# Reshaping a nanobody against an AraC/XylS-type domain

The target, an AraC/XylS-type helix-turn-helix domain protein from Bacilli: MLNKMNEVMHYIENHLIDNLDLDKKVPQITGESLSQFKKIFLFISNITLLEYIRKRRLTLAAYDLRERRMKVIDVAIKYRYSSPDSFTKAFYNFHQVTPSMVYEQNIQIKSFAPIFFKQQ

The starting nanobody: QVQLQESGGGLVQAGGSLRLSCTASGRTSSIGAMGWFRQAPGKDREFVAAIIFGTGYTDNAGSVKGRFTISRDNAKNTVYLQMNSLKPEDTAVYYCAARLKRSSGDGEIIIYWGQGTQVTVSS

Computed backbone of the complex, before any changes:
């Protein structure tokens, strides 16, 4: 069970900027429906799978701004936001600073680590 | 760390009821949630029910909704699985699981398992 769950976590991490096809991939990897996987994930991680993906994407977006010096509009496109405004709102809600502040000032950002599971 | 012990398994006729118990010991104040999984012969372990300690939130697998109820006795560090309207398809080894309270920024989540208790539902 846990090895297959970690395969799903690796798939998510490696495809964060893509359209995730979890309805196909989760049953393919685990033999369980996406609905059942979401219940297990919430129990074990104490966060919904959707919110986990959002936090991972916004964490990587901050690194792209600060470390890779990517412009705000290019990061919004990379992480598939419909507009720079929608990206800015989501980014601010998570980091409590704007994307422009992170790009222009080397300020502290919120970081949400990838989740993996271990028995024992 | 944390140790889990299941009890209450056994043989029961279809339509009957059983109540499973899982008692935690060790660093029980660190537990953030407990739940039940089951494994039938030749199948992977599957989710049955869980309870999150901080909120009291519970959830069940769709296959047992309306028939199984998870509950908690806070004073005893014990969770229960009340299993009603049992079917032969419910035959499995039932495992208790626990995870610790989470800190922000933790990426690795450790899951603690019990030894399992056999439930056999005869037709």
């Amino acid at each position: 069970m846990l090895n297959k769950m970690n395969e799903v976590m690796h798939y998510i991490e490696n495809h964060l900027i893509d359209n995730l096809d979890l309805d196909k991939k989760v049953p393919q990897i685990t033999g369980e429906s996406l609905s059942q996987f979401k219940k297990i994930f919430l129990f074990i991680s104490n966060i919904t799978l959707l919110e986990y993906i959002r936090k991972r994407r916004l964490t990587l977006a901050a690194y792209d701004l600060r470390e890779r010096r990517m412009k705000v509009i290019d990061v919004a496109i990379k992480y598939r936001y419909s507009s720079p405004d929608s990206f800015t709102k989501a980014f601010y809600n998570f980091h409590q600073v704007t994307p422009s502040m992170v790009y222009e000032q080397n300020i502290q950002i919120k970081s949400f680590a990838p989740i993996f599971f271990k028995q024992q | 760390q944390v140790q889990l012990q299941e009890s209450g398994g056994g043989l029961v006729q279809a339509g009957g009821s059983l109540r499973l118990s899982c008692t935690a010991s060790g660093r029980t104040s660190s537990i953030g949630a407990m739940g039940w999984f089951r494994q039938a012969p030749g199948k992977d372990r599957e989710f049955v029910a869980a309870i999150i300690f901080g909120t009291g939130y519970t959830d069940n697998a769709g296959s047992v909704k309306g028939r199984f109820t998870i509950s908690r006795d806070n004073a005893k560090n014990t969770v229960y699985l009340q299993m009603n309207s049992l079917k032969p398809e419910d035959t499995a080894v039932y495992y208790c699981a626990a995870r610790l309270k989470r800190s922000s920024g933790d990426g690795e989540i450790i899951i603690y398992w019990g030894q399992g208790t056999q439930v056999t539902v005869s037709s």

Residues are numbered sequentially along each chain, not by an antibody scheme. All structures and outcomes here are model predictions, with no experimental test behind them.

The site had two main parts. The nanobody's framework and CDR loops covered a largely helical stretch of the target, from Lys39 to Asn46. CDR3 residues 107 to 111 also ran alongside the target's strand, Phe116 to Gln119, pairing backbone to backbone. Each design was built on and compared with the current lead, initially the starting nanobody. Changes always refer to nanobody residues.

## Where CDR3 meets the helix and strand

Ile111Ala was predicted to weaken binding greatly. The isoleucine had packed against the target's Leu2 and Ile44 while its backbone hydrogen-bonded to target Lys118 and Gln120. Alanine only grazed the latter pair, suggesting that a larger hydrophobic side chain holds this end of the pairing in place.

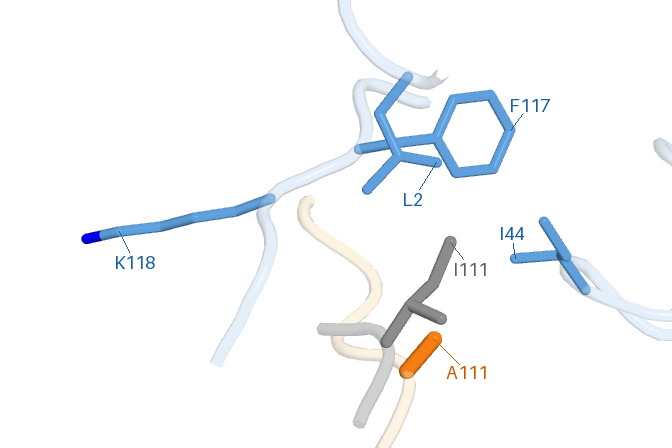
Ile111Ala beside target Leu2, Ile44, Phe117 and Lys118, with the old side chain gray, the new one orange and target residues blue. Dashes in these pictures mark polar contacts in a single prediction; a bond that most other predictions lack is treated as absent in the text.

Asp59Tyr+Arg99Gly+Ile111Tyr was far inferior by the score, and no reliable complex emerged. In the lead, CDR2's Asp59 formed a salt bridge with target Lys39, while CDR3's Arg99 hydrogen-bonded to target Asn46 and the backbone of Phe43 and Ile44. Tyrosine lacks the former's charge and glycine the latter's reach, but neither can be blamed individually.

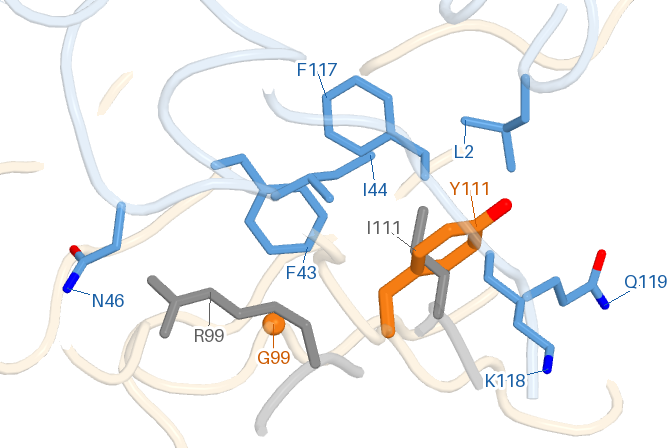
Ile111Tyr and Arg99Gly near target Leu2, Phe43, Ile44 and Asn46.

With Ile52Phe+Arg99Lys+Tyr112Thr, predicted affinity was much lower. The new CDR2 phenylalanine reached target Leu42 and Phe43, and the threonine hydrogen-bonded to target Gln120. Lysine, however, lost all of Arg99's hydrogen bonds, and the nanobody's Arg102 left target Ser45. A positive charge may not be enough to replace arginine's branched set of donors.

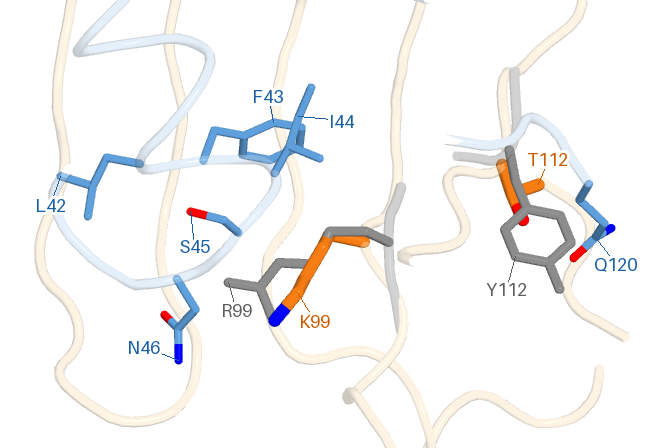
Arg99Lys and Tyr112Thr with target Phe43, Ile44, Asn46 and Gln120.

Asp59Tyr+Arg99Lys+Gly107Tyr was also predicted to weaken binding sharply. It altered two polar contact points along with the glycine whose backbone paired with target Phe116. The placement was too uncertain to show which change mattered.

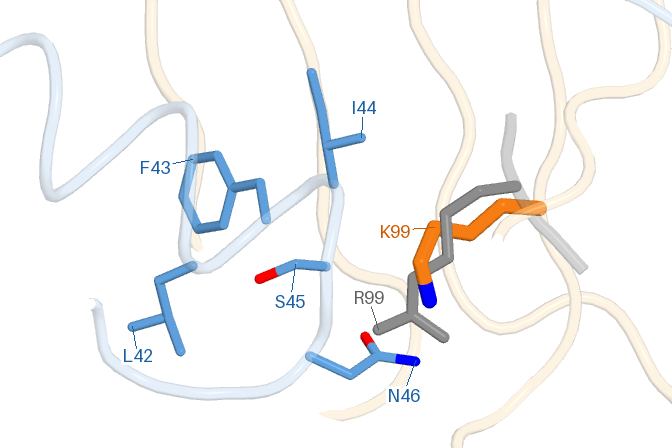
Arg99Lys beside the target stretch from Leu42 to Asn46.

By the score, Ala97Val+Arg102Ile+Tyr112Met was far inferior. These CDR3 positions still touched target Phe43, Ser45 and Gln120, respectively, although isoleucine could not make arginine's hydrogen bond to the Ser45 backbone. That modest difference does not clearly explain so large a drop.

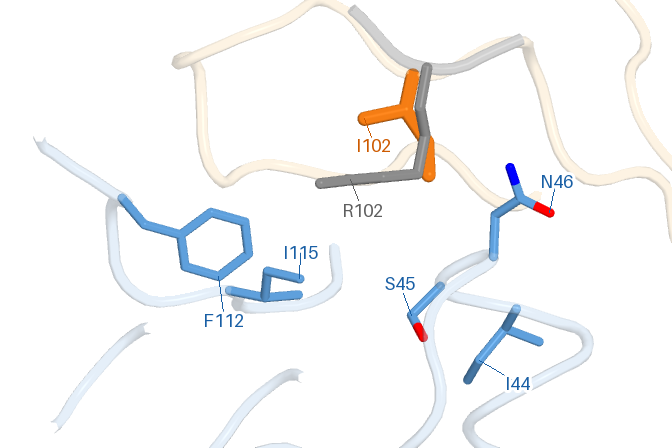
Arg102Ile near target Ile44, Ser45 and Asn46.

## Along the target's strand

Ala97Glu+Glu108Pro+Tyr112Asp had a much lower predicted affinity and no dependable binding mode. It introduced a charge where alanine had met target Phe43, and another in place of the ring against target Gln120. Proline, which lacks a backbone NH, may also have suited the paired CDR3 segment poorly.

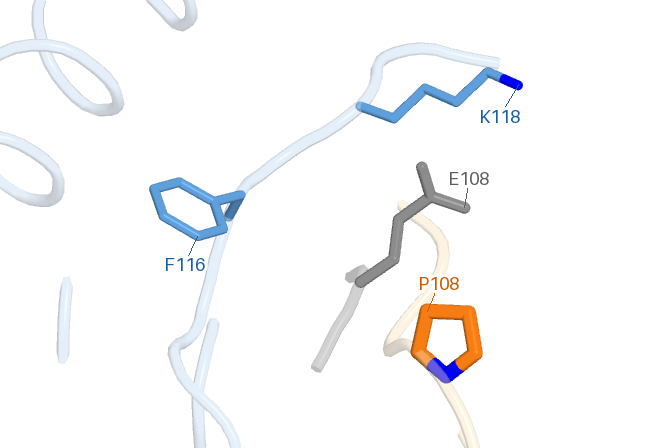
Glu108Pro laid onto the earlier design's pose, beside target Phe116 and Lys118.

Arg99Ser+Glu108Gln+Ile111His was predicted to weaken binding substantially, again without a trustworthy structure. Serine is probably too short for Arg99's hydrogen bonds, and histidine is a polar substitute for an isoleucine resting on target Leu2 and Ile44.

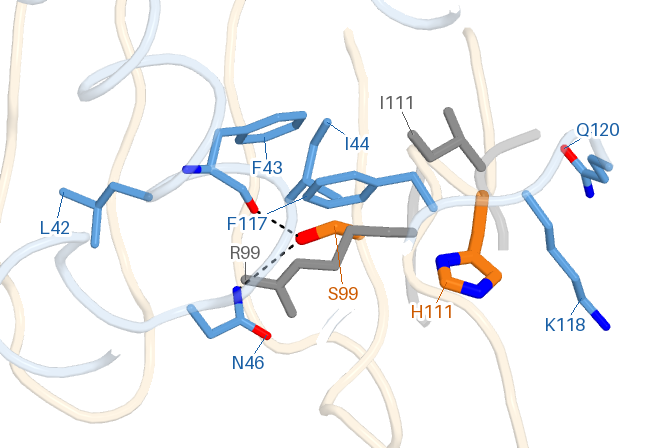
Ile111His and Arg99Ser with target Phe43, Ile44, Asn46 and Phe117.

Glu108Leu was predicted to strengthen binding and became the current lead. Glutamate had packed only against target Lys118, whereas leucine also reached target Phe116 and Phe117. Despite the nearby positive charge, this spot seems to favor a hydrophobic side chain that can cover the strand.

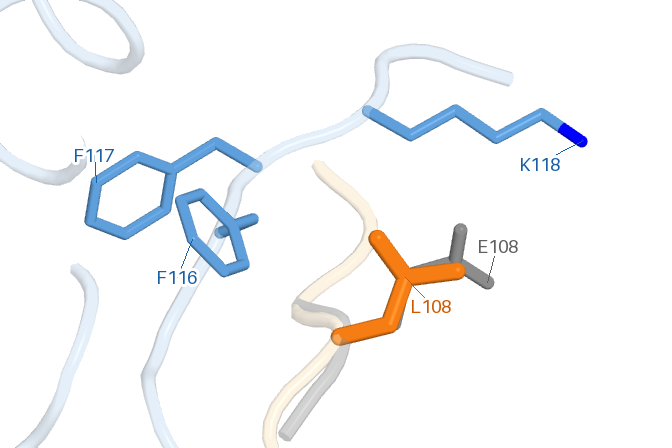
Glu108Leu against target Phe116, Phe117 and Lys118.

Gly107Phe+Ile109Trp+Ile110Arg was far inferior by the score. Tryptophan kept isoleucine's packing partners, but positions 107 and 109 both lost their backbone bonds to target Phe116, and the nanobody's Ile111 lost its own to Lys118 and Gln120. The arginine also sat near the like-charged target Lys118. Bulk and repulsion may together have pried the strands apart.

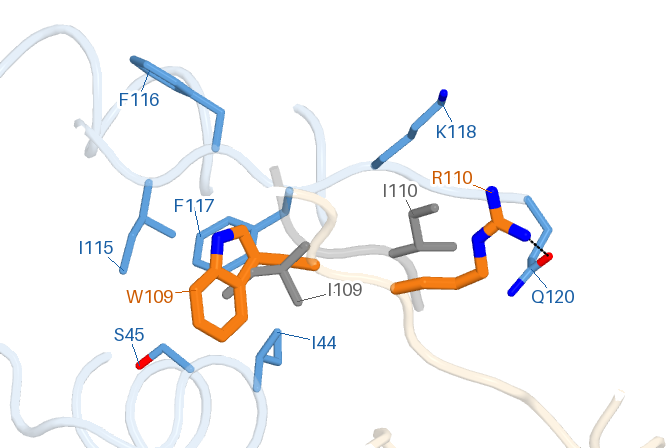
Ile109Trp and Ile110Arg along the target from Ile115 to Gln120.

Ile52Leu+Ile111Leu+Tyr112Phe left predicted affinity essentially unchanged, so the lead stayed. Both leucines touched target Phe43, and Leu111 kept the isoleucine's packing and backbone bonds. Phenylalanine met target Gln120 as tyrosine had, suggesting that the hydroxyl contributed little.

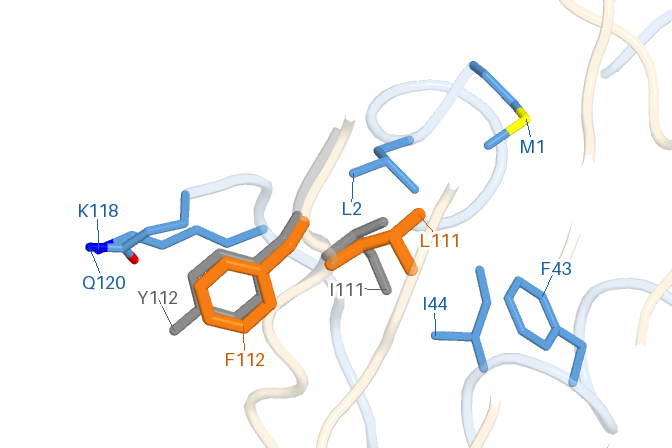
Ile111Leu and Tyr112Phe near target Leu2, Phe43, Ile44 and Gln120.

## The CDR3 tip and the surface around Phe43

Ser104Tyr was about level with the lead by the score and was not kept. Serine had made no consistent contact, while tyrosine reached the target's Phe112. One aromatic contact at the rim apparently added little.

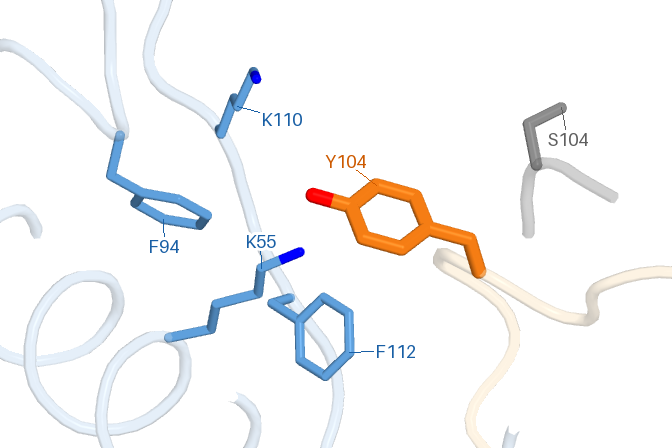
Ser104Tyr near target Phe94, Lys110 and Phe112, with the old binder laid onto the new pose.

Ala33Gly+Ser104Tyr+Ile110Thr had higher predicted affinity, and all three changes were carried forward. Tyrosine now met target Phe94, Lys110 and Phe112. Threonine, a good strand former, added target Lys118 and Gln119 to isoleucine's contact with Gln120. In CDR1, glycine largely withdrew from target Phe43, which the nanobody's Arg99 now packed against. Since the tyrosine alone had been neutral, the gain presumably needed at least one of its companions.

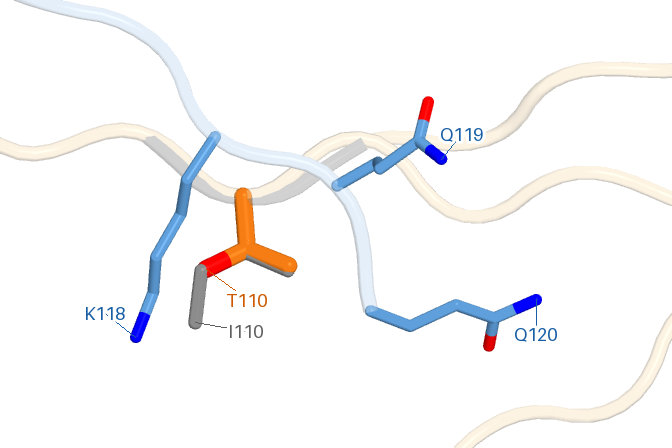
Ile110Thr beside target Lys118, Gln119 and Gln120.

Asp59Glu+Arg99Phe+Gly105Leu was predicted to weaken binding severely. Glutamate preserved the salt bridge to target Lys39, and leucine found no steady partner. Phenylalanine packed on target Phe43 and Ile44 but offered none of arginine's hydrogen bonds, while framework Phe37 and Phe47 lost helix contacts. This fits a need for hydrogen bonding at position 99.

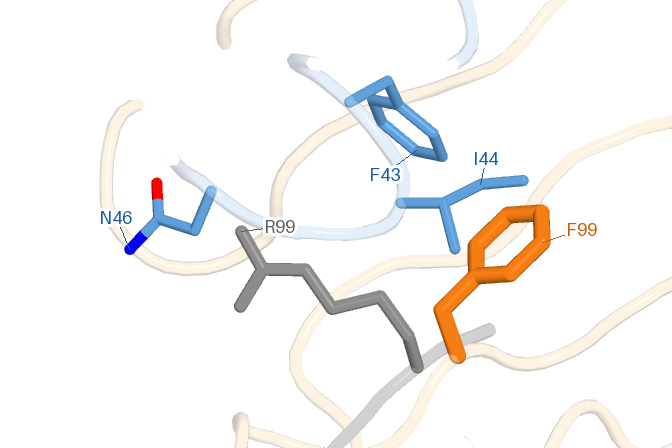
Arg99Phe with target Phe43, Ile44 and Asn46.

Leu108Glu+Ile109Val+Ile111Val was inferior by the score. The backbone pairing survived, but Val109 no longer reached target Ser45 or Ile115. Glutamate gave up target Phe116 and formed a salt bridge with Lys118. As in the earlier single change at 108, hydrophobic coverage appeared more useful than charge pairing, though the valines may share the cost.

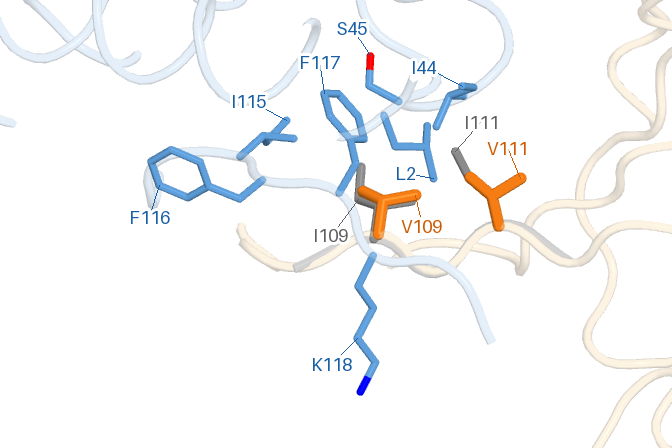
Ile109Val and Ile111Val among target Leu2, Ile44, Ile115 and Phe117.

Arg102Leu+Gly105Ser+Asp106Pro was predicted to strengthen binding and took over as the current lead. Leucine stayed against target Ser45. Where glycine had only brushed target Ala113, serine hydrogen-bonded to its backbone and packed on target Phe112. Proline, replacing an aspartate with no steady contact, met target Phe112 and Ile115. A better-seated, perhaps stiffer loop may explain the gain, which came despite Asp59 losing its salt bridge to target Lys39.

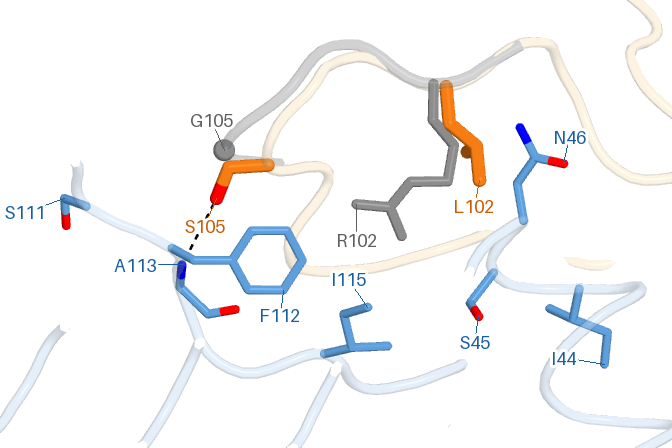
Arg102Leu and Gly105Ser near target Ser45, Phe112, Ala113 and Ile115.

## The edges and center of the site

Asp59Ser made no appreciable difference to predicted affinity and was not adopted. Aspartate had still packed against target Lys39, which serine scarcely reached. That contact seems to have contributed little in this lead.

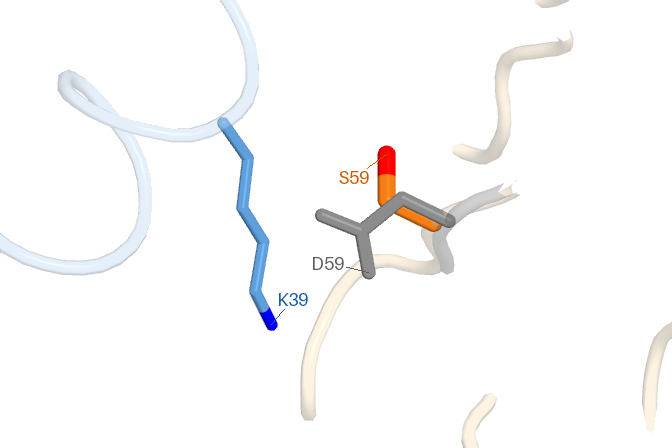
Asp59Ser beside target Lys39.

Ala97Val+Tyr104Glu+Ile111Leu was comparable to the lead by the score and did not replace it. Valine remained on target Phe43. Glutamate traded tyrosine's packing on target Phe112 for a salt bridge with target Lys110. Leucine lost target Phe117 but retained Leu2, Ile44 and the backbone pairing. The changes were either individually mild or offset one another.

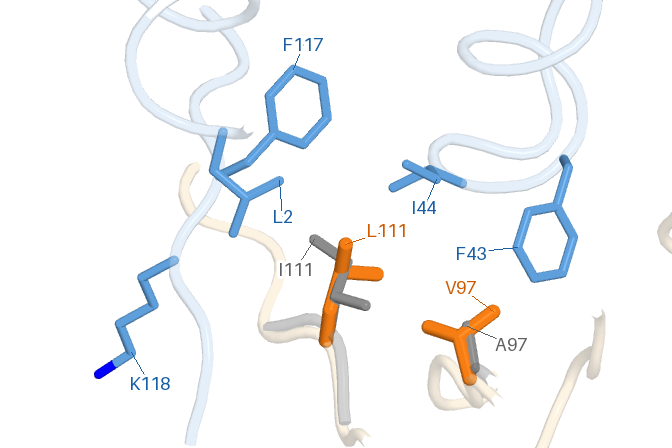
Ile111Leu and Ala97Val near target Leu2, Phe43, Ile44 and Phe117.

## What this target wants

The best design combined Ala33Gly+Arg102Leu+Ser104Tyr+Gly105Ser+Asp106Pro+Glu108Leu+Ile110Thr. It was far superior to the starting nanobody by the score, with a confidently modelled interface.

Its sequence: QVQLQESGGGLVQAGGSLRLSCTASGRTSSIGGMGWFRQAPGKDREFVAAIIFGTGYTDNAGSVKGRFTISRDNAKNTVYLQMNSLKPEDTAVYYCAARLKLSYSPGLITIYWGQGTQVTVSS

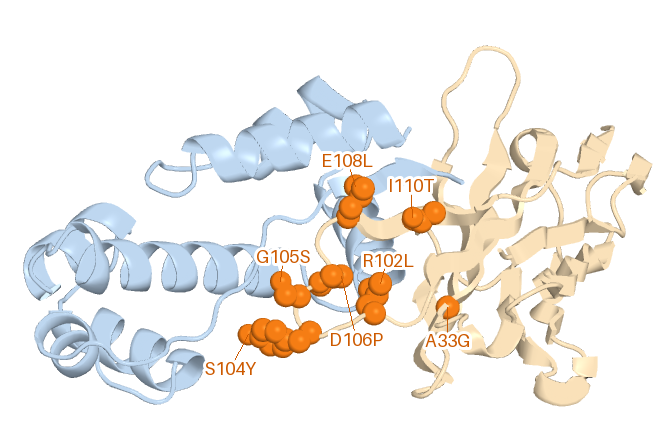
The final complex, with the target pale blue, the nanobody pale orange and side chains that differ from the start shown as orange spheres.

The predictions favor a CDR3 that pairs with the target's strand through Gly107, Ile109 and Ile111 and covers the hydrophobic surface around it. The clearest evidence supports leucine over glutamate at 108, and isoleucine over alanine at 111, where leucine also appeared acceptable. Isoleucine suited 109, reaching target Ile44, Ser45, Ile115 and Phe117.

On the helical side, nanobody Phe37, Ala50 and Ala97 surrounded target Phe43, with Arg99 hydrogen-bonding to its backbone and to target Asn46. Every design that replaced this arginine fared much worse, although none changed it alone. At the CDR3 tip, the predictions favor Leu102, Ser105 and Pro106 as a group, while positions 59 and 104 seemed more forgiving.

The predictions argue against shrinking position 111 to alanine. Less certainly, since these came in combinations, they also argue against bulky rings at 107 and 109, proline at 108, a buried charge at 97 and a positive side chain at 110 beside the target's Lys118.